Interviewer: The target is elongation factor P from the Patescibacteria group, possibly just one domain of it.

Target sequence: MLSISDLKKGTVLKHSNEPFQVLSYSHSHMGRGGATVRVKVRGLISQTVLELSFKGNDKIDSADLARAKADYLYKDDHNAYFMEHDSYEQFSLPIEQVKDQLDFLKEGACVDVLIFEGKSVAISLPIKMEFDVEQTEPAVKGDTAQGSVTKSATLETGATIQVPIFVKTGDTIRVNTETREYVERVNN

Starting minibinder: RPMTAEELPEAAAALLAAYGLERDPDFTGAEGMYSARRKAKRLPKSVRREMLRLLKEMVKLEPAAQ

In silico complex, binder last:
Amino acid sequence: MLSISDLKKGTVLKHSNEPFQVLSYSHSHMGRGGATVRVKVRGLISQTVLELSFKGNDKIDSADLARAKADYLYKDDHNAYFMEHDSYEQFSLPIEQVKDQLDFLKEGACVDVLIFEGKSVAISLPIKMEFDVEQTEPAVKGDTAQGSVTKSATLETGATIQVPIFVKTGDTIRVNTETREYVERVNN
Amino acid sequence: RPMTAEELPEAAAALLAAYGLERDPDFTGAEGMYSARRKAKRLPKSVRREMLRLLKEMVKLEPAAQ
Repeated sequence: MLSISDLKKGTVLKHSNEPFQVLSYSHSHMGRGGATVRVKVRGLISQTVLELSFKGNDKIDSADLARAKADYLYKDDHNAYFMEHDSYEQFSLPIEQVKDQLDFLKEGACVDVLIFEGKSVAISLPIKMEFDVEQTEPAVKGDTAQGSVTKSATLETGATIQVPIFVKTGDTIRVNTETREYVERVNN
Repeated sequence: RPMTAEELPEAAAALLAAYGLERDPDFTGAEGMYSARRKAKRLPKSVRREMLRLLKEMVKLEPAAQ
């Protein structure tokens, strides 16, 4: 059971007997009848994207989700494939569902799998993950119009992020997977 | 070139033996390779990458036939 105040990005609600995950959340300017909260949601089984509207007293069904650990194995044109740590069950998720997460799914990445009624329906990345830097530009030689001391780096996954100028190809760095921001260089 | 289903068990066994990993009847299947790789976190990166490559080939050849 959820209230309107519980609707945040990433919250999973039950709608038409399917788990839907909130992608975005906004207040609508109201006409007559008070404030309306609009949420954009994705069905984790159907992949349907909908907009739902709720008013202050609406009751919202929660979806009960279990969590387990899984590792990312590989992808093809349609799916990303995973294996659960303890059960050894393989599962897949459509590329469209995970495409923003793919930037951080290095081979063998450990993720949480979200399970609804025995079915693996989504993954959640660790907030911080480590990546090898495959390529980076040399330190900027005079282009500092923004006052920035950062440069582009390409991670082992192919994703591009901004890093401090002291980061070099071959370094391992920690990245916040939610904000896509450099956190620190990993020393060992 | 992708390995055949006949080559994979031998390649997996050879890799495990070369690095002194514990022999278990299950280590030649996908589950065994997965388990071995998870437990052997301190091996060189190239070895861990090869283990993952073999695992991926095993998984593709053993799609959960029910």

Designer: All the structures and binding outcomes here are computed, with none measured.

Interviewer: The first step combines Glu31Gln and Leu52Phe in the binder. What happens?

Designer: The pair ranks better than the start and becomes the baseline. The start has no reliable predicted placement on the target. Now Gln31, in the binder's second helix, lies against target Tyr88 and hydrogen-bonds to its backbone. Phe52, in the third helix, rests on target Leu73, Glu107 and Gly108. A neutral amide may suit the backbone better than a carboxylate, and a flat ring may fit well over glycine, but neither mutation can take the credit alone.

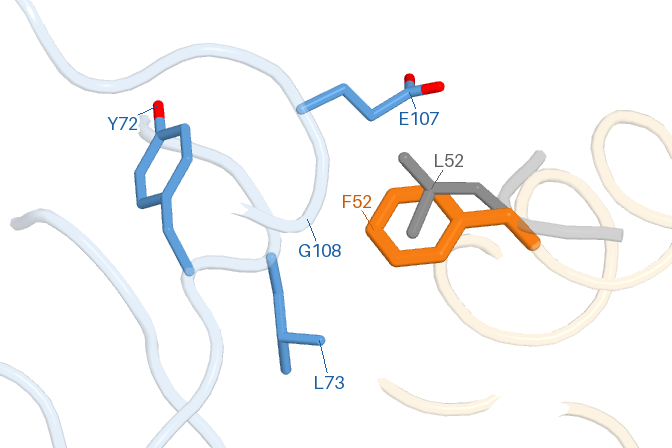
Leu52Phe beside target Leu73, Glu107 and Gly108, with the old side chain gray, the new one orange and target residues blue. Each close-up shows one of several predicted models, with close polar atoms joined by dashes; the text goes by what most predictions agree on, which may be fewer bonds.

Interviewer: What about Gln31Phe?

Designer: It ranks far worse, so Gln31 stays. Glutamine offers target Tyr88 both packing and a backbone hydrogen bond, whereas the variant has no dependable binding pose. Phenylalanine's side chain cannot form that bond, and its bulk may also be awkward here.

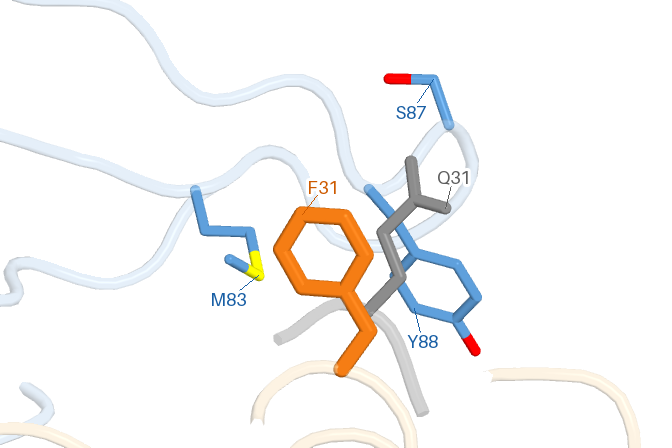
Gln31Phe with target Met83, Ser87 and Tyr88.

Interviewer: And Lys60Ser, in the binder's third helix?

Designer: The calculation disfavors it. Lys60 lies against target Tyr74, and with serine the predicted placement becomes uncertain. Lysine's long hydrocarbon stem can cover an aromatic ring that serine is probably too short to reach. We keep lysine.

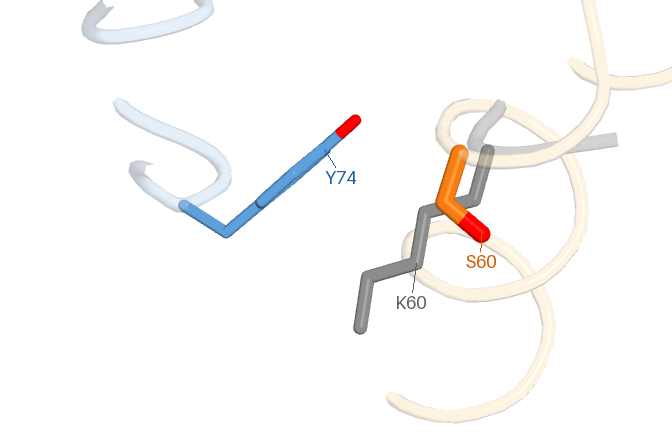
Lys60Ser near target Tyr74.

Interviewer: How does Lys60Glu compare with the baseline?

Designer: It is far inferior by the score and is dropped. Again, the contact with target Tyr74 gives way to an uncertain pose. Glutamate keeps some length but reverses the charge. Together with serine, this suggests that both reach and positive charge matter, perhaps because an aromatic face attracts a cation.

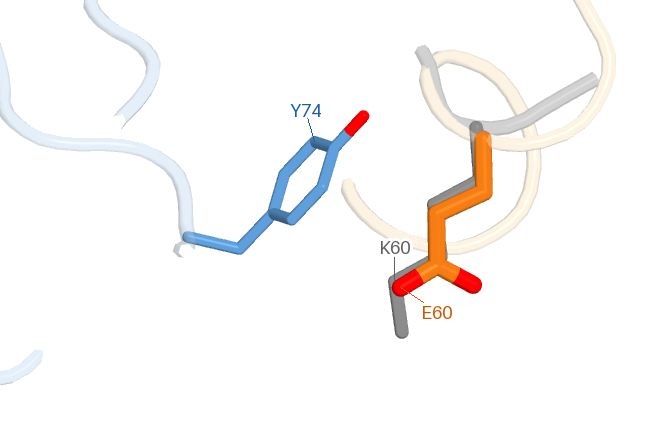
Lys60Glu near target Tyr74.

Interviewer: Next come Phe27His and Glu62Ala together.

Designer: They rank about level with the baseline and are not adopted. In a binder loop, His27 leans on target Tyr88 as phenylalanine does, so one ring seems able to stand in for the other. In the third helix, position 62 only grazes target Gln90 with either side chain. Both mutations look tolerated, though opposing effects could cancel.

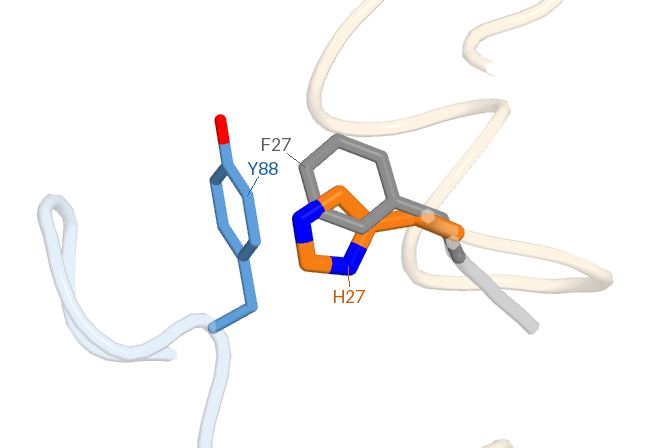
Phe27His beside target Tyr88.

Interviewer: What does Tyr34Phe do?

Designer: The score is essentially unchanged, and tyrosine stays. From the binder's second helix, Tyr34 hydrogen-bonds to target Asp71 and packs against Asp71, Met83, His85 and Tyr88. Phenylalanine gives up the hydrogen bond, keeps that packing and also touches target Glu84. The ring therefore seems to matter more than its hydroxyl.

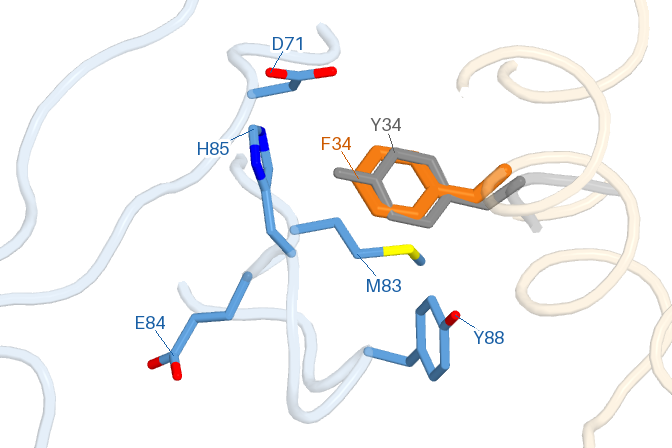
Tyr34Phe among target Asp71, Met83, Glu84, His85 and Tyr88.

Interviewer: And Phe52Asp?

Designer: That is strongly disfavored, so Phe52 remains. The ring covers target Leu73, Glu107 and Gly108, while the aspartate variant cannot be placed with confidence. A short, negative side chain would probably leave the greasy leucine uncovered and repel the glutamate.

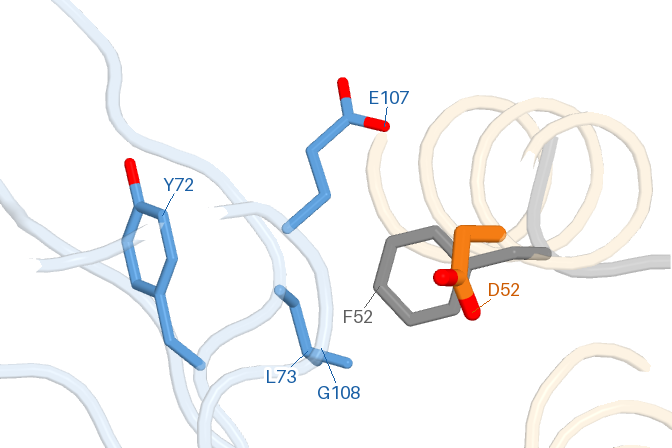
Phe52Asp with target Leu73, Glu107 and Gly108.

Interviewer: How do Phe27Ile and Lys60His fare together?

Designer: The pair ranks far worse and is discarded. In the baseline, Phe27 meets target Tyr88 and Lys60 meets target Tyr74, but the variant has no trustworthy pose. Isoleucine lacks a ring, and histidine is shorter than lysine and mostly uncharged. Either mutation, or both, could be responsible.

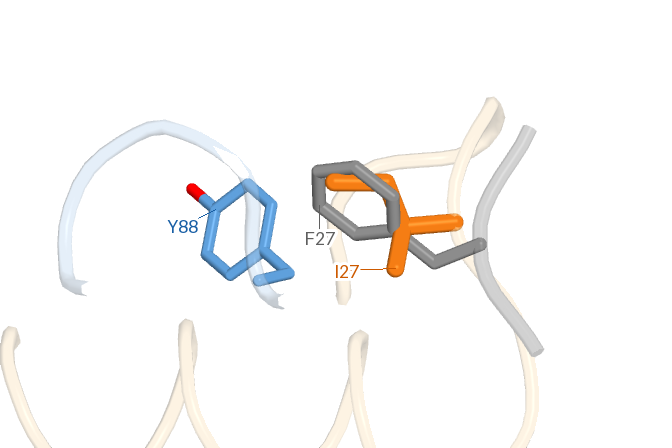
Phe27Ile near target Tyr88.

Interviewer: What about Pro63Val, toward the end of the binder's third helix?

Designer: It is far superior by the score and becomes the baseline. Proline makes no consistent contact with the target, whereas valine packs against target Tyr81. Elsewhere, binder Lys56 gains contact with target Tyr74, and binder Val59 loses its contact with target Gln90. Valine probably helps by giving the tyrosine a hydrophobic partner. It also restores the backbone NH that proline lacks, which may steady the helix.

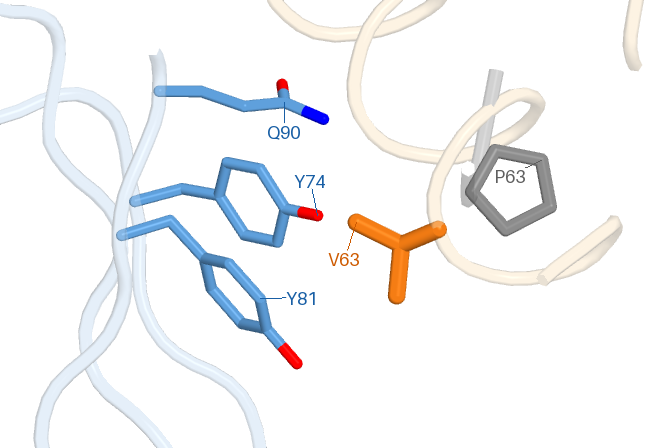
Pro63Val with target Tyr74, Tyr81 and Gln90.

Interviewer: Now take Phe27Trp with Lys60Tyr.

Designer: The calculation heavily disfavors them, and neither is kept. Yet Trp27 still sits against target Tyr88, and Tyr60 against target Tyr74, just as the old residues do. The contacts don't explain the drop, and the two mutations can't be separated. Keeping the same partners does not guarantee the same predicted binding.

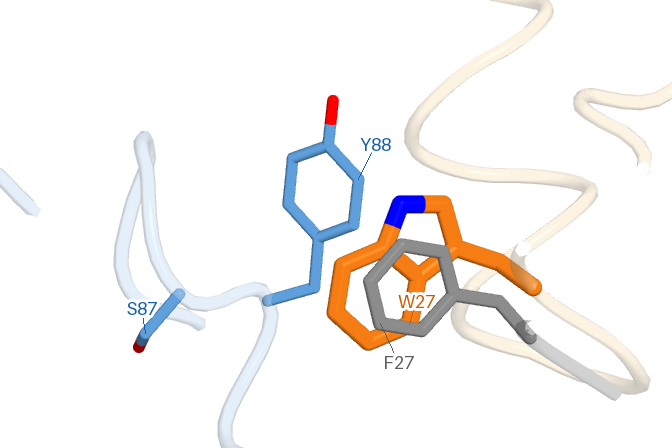
Phe27Trp beside target Ser87 and Tyr88.

Interviewer: What comes of Ser35Ala, in the binder's second helix?

Designer: It ranks better, giving us a new baseline. Both serine and alanine touch target Tyr88, and with alanine present, binder Arg38 packs against that tyrosine too. A methyl group plausibly suits the ring better than a hydroxyl does, and alanine's preference for helices may also help.

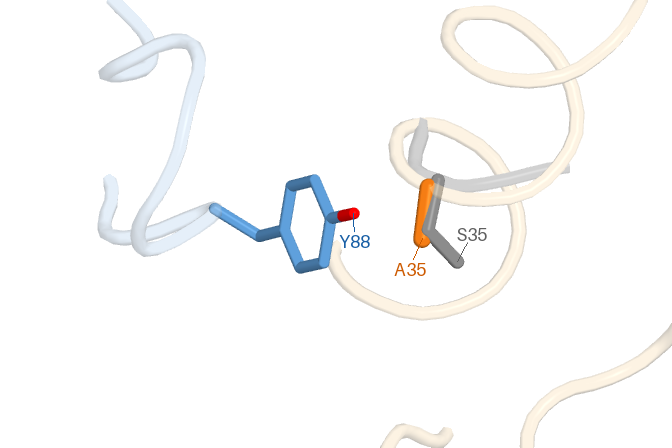
Ser35Ala against target Tyr88.

Interviewer: And Arg37Tyr, in the same helix?

Designer: It roughly ties with the baseline, so arginine stays. Arg37 has no persistent target contact, and tyrosine just brushes target Asp71. Meanwhile, binder Tyr34 loses contact with target Glu84, binder Arg38 with target Tyr88, and binder Leu55 with target Met83. Those shifts leave little mark on the ranking, and position 37 appears peripheral.

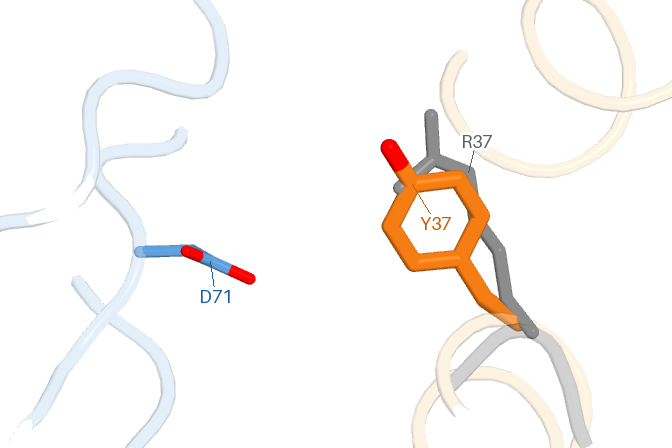
Arg37Tyr near target Asp71.

Interviewer: How about Lys39Tyr?

Designer: It ranks far worse and is set aside. Lys39, also in the binder's second helix, makes only glancing contact with target Tyr88, yet the variant has no reliable pose. So faint a contact doesn't account for that. The ring might crowd the interface, or the lost charge might matter.

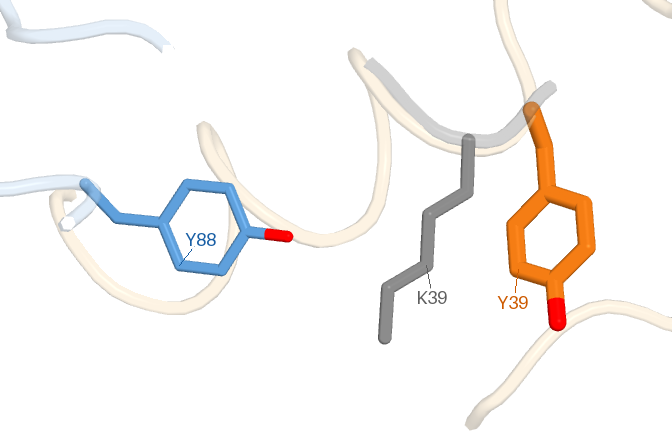
Lys39Tyr near target Tyr88, with the variant laid onto the earlier design's pose.

Interviewer: What happens with its neighbor, Arg38Thr?

Designer: The variant is inferior by the score, so we keep Arg38. Arginine hydrogen-bonds to target His85 and packs against both His85 and Tyr88. Threonine makes no lasting target contact. It is probably too short to replace arginine's long stem and flat, hydrogen-bonding tip.

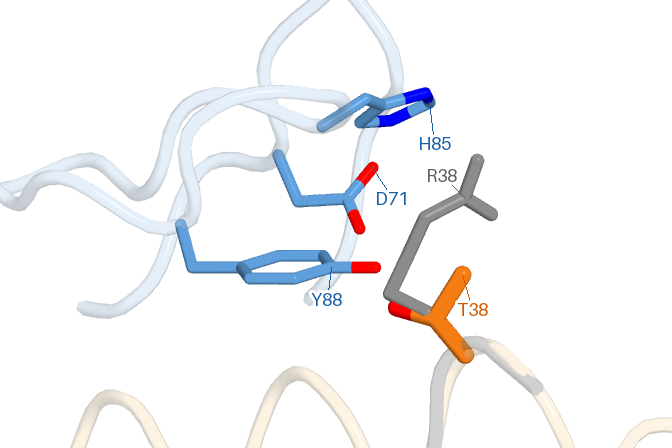
Arg38Thr with target Asp71, His85 and Tyr88.

Interviewer: And Glu62Arg?

Designer: The calculation disfavors it, and glutamate stays. Either side chain only skims target Gln90, but binder Arg38 loses its packing with target Tyr88, and binder Leu55 with target Met83. Those same losses accompany Arg37Tyr without a penalty, so they are a weak explanation. Since alanine appears tolerated at 62 in the earlier pair, arginine's size or positive charge is a likelier cause than losing glutamate.

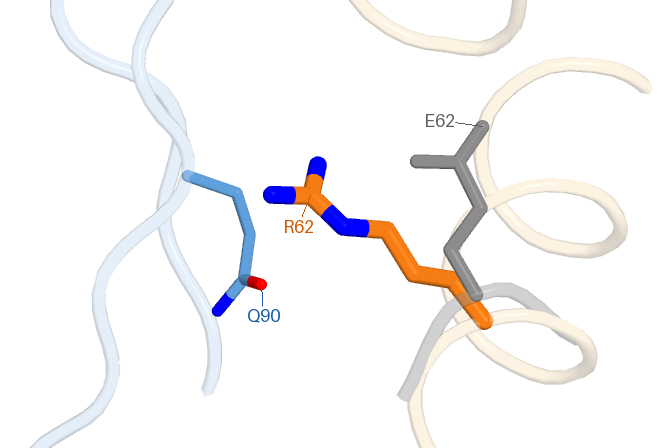
Glu62Arg near target Gln90.

Interviewer: Which design comes out best overall?

Designer: The one carrying Glu31Gln, Ser35Ala, Leu52Phe and Pro63Val. It ranks far better than the start, and its interface is confidently predicted.

Final sequence: RPMTAEELPEAAAALLAAYGLERDPDFTGAQGMYAARRKAKRLPKSVRREMFRLLKEMVKLEVAAQ

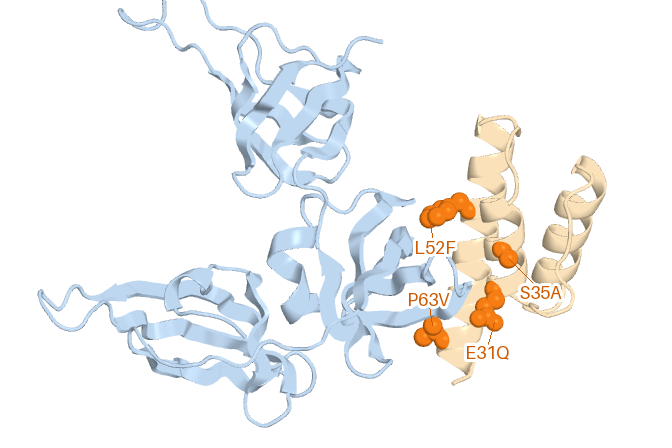
The whole final complex, with the target pale blue, the binder pale orange and side chains that differ from the start as orange spheres.

Interviewer: So what does this target want from a binder?

Designer: The predictions favor covering two neighboring, tyrosine-rich patches on its strands. Around target Tyr88, they favor a binder with a modest ring at 27, glutamine at 31 to bond with the backbone and target Glu89, and alanine at 35. An aromatic residue at 34 spans target Asp71, Met83 and His85, and arginine at 38 reaches His85.

On the other patch, binder Phe52, Leu55 and Val59 cover target Leu73, while binder Lys56 forms a salt bridge with target Glu107. Of these, only position 52 is varied. The predictions also favor lysine at 60 against target Tyr74 and valine at 63 against target Tyr81.

In the binder, they argue against acids at 52 or 60, short polar residues at 38 or 60, phenylalanine at 31, tyrosine at 39, arginine at 62 and proline at 63. They favor side chains matched to each spot in reach and charge, with no general reward for extra aromatic bulk.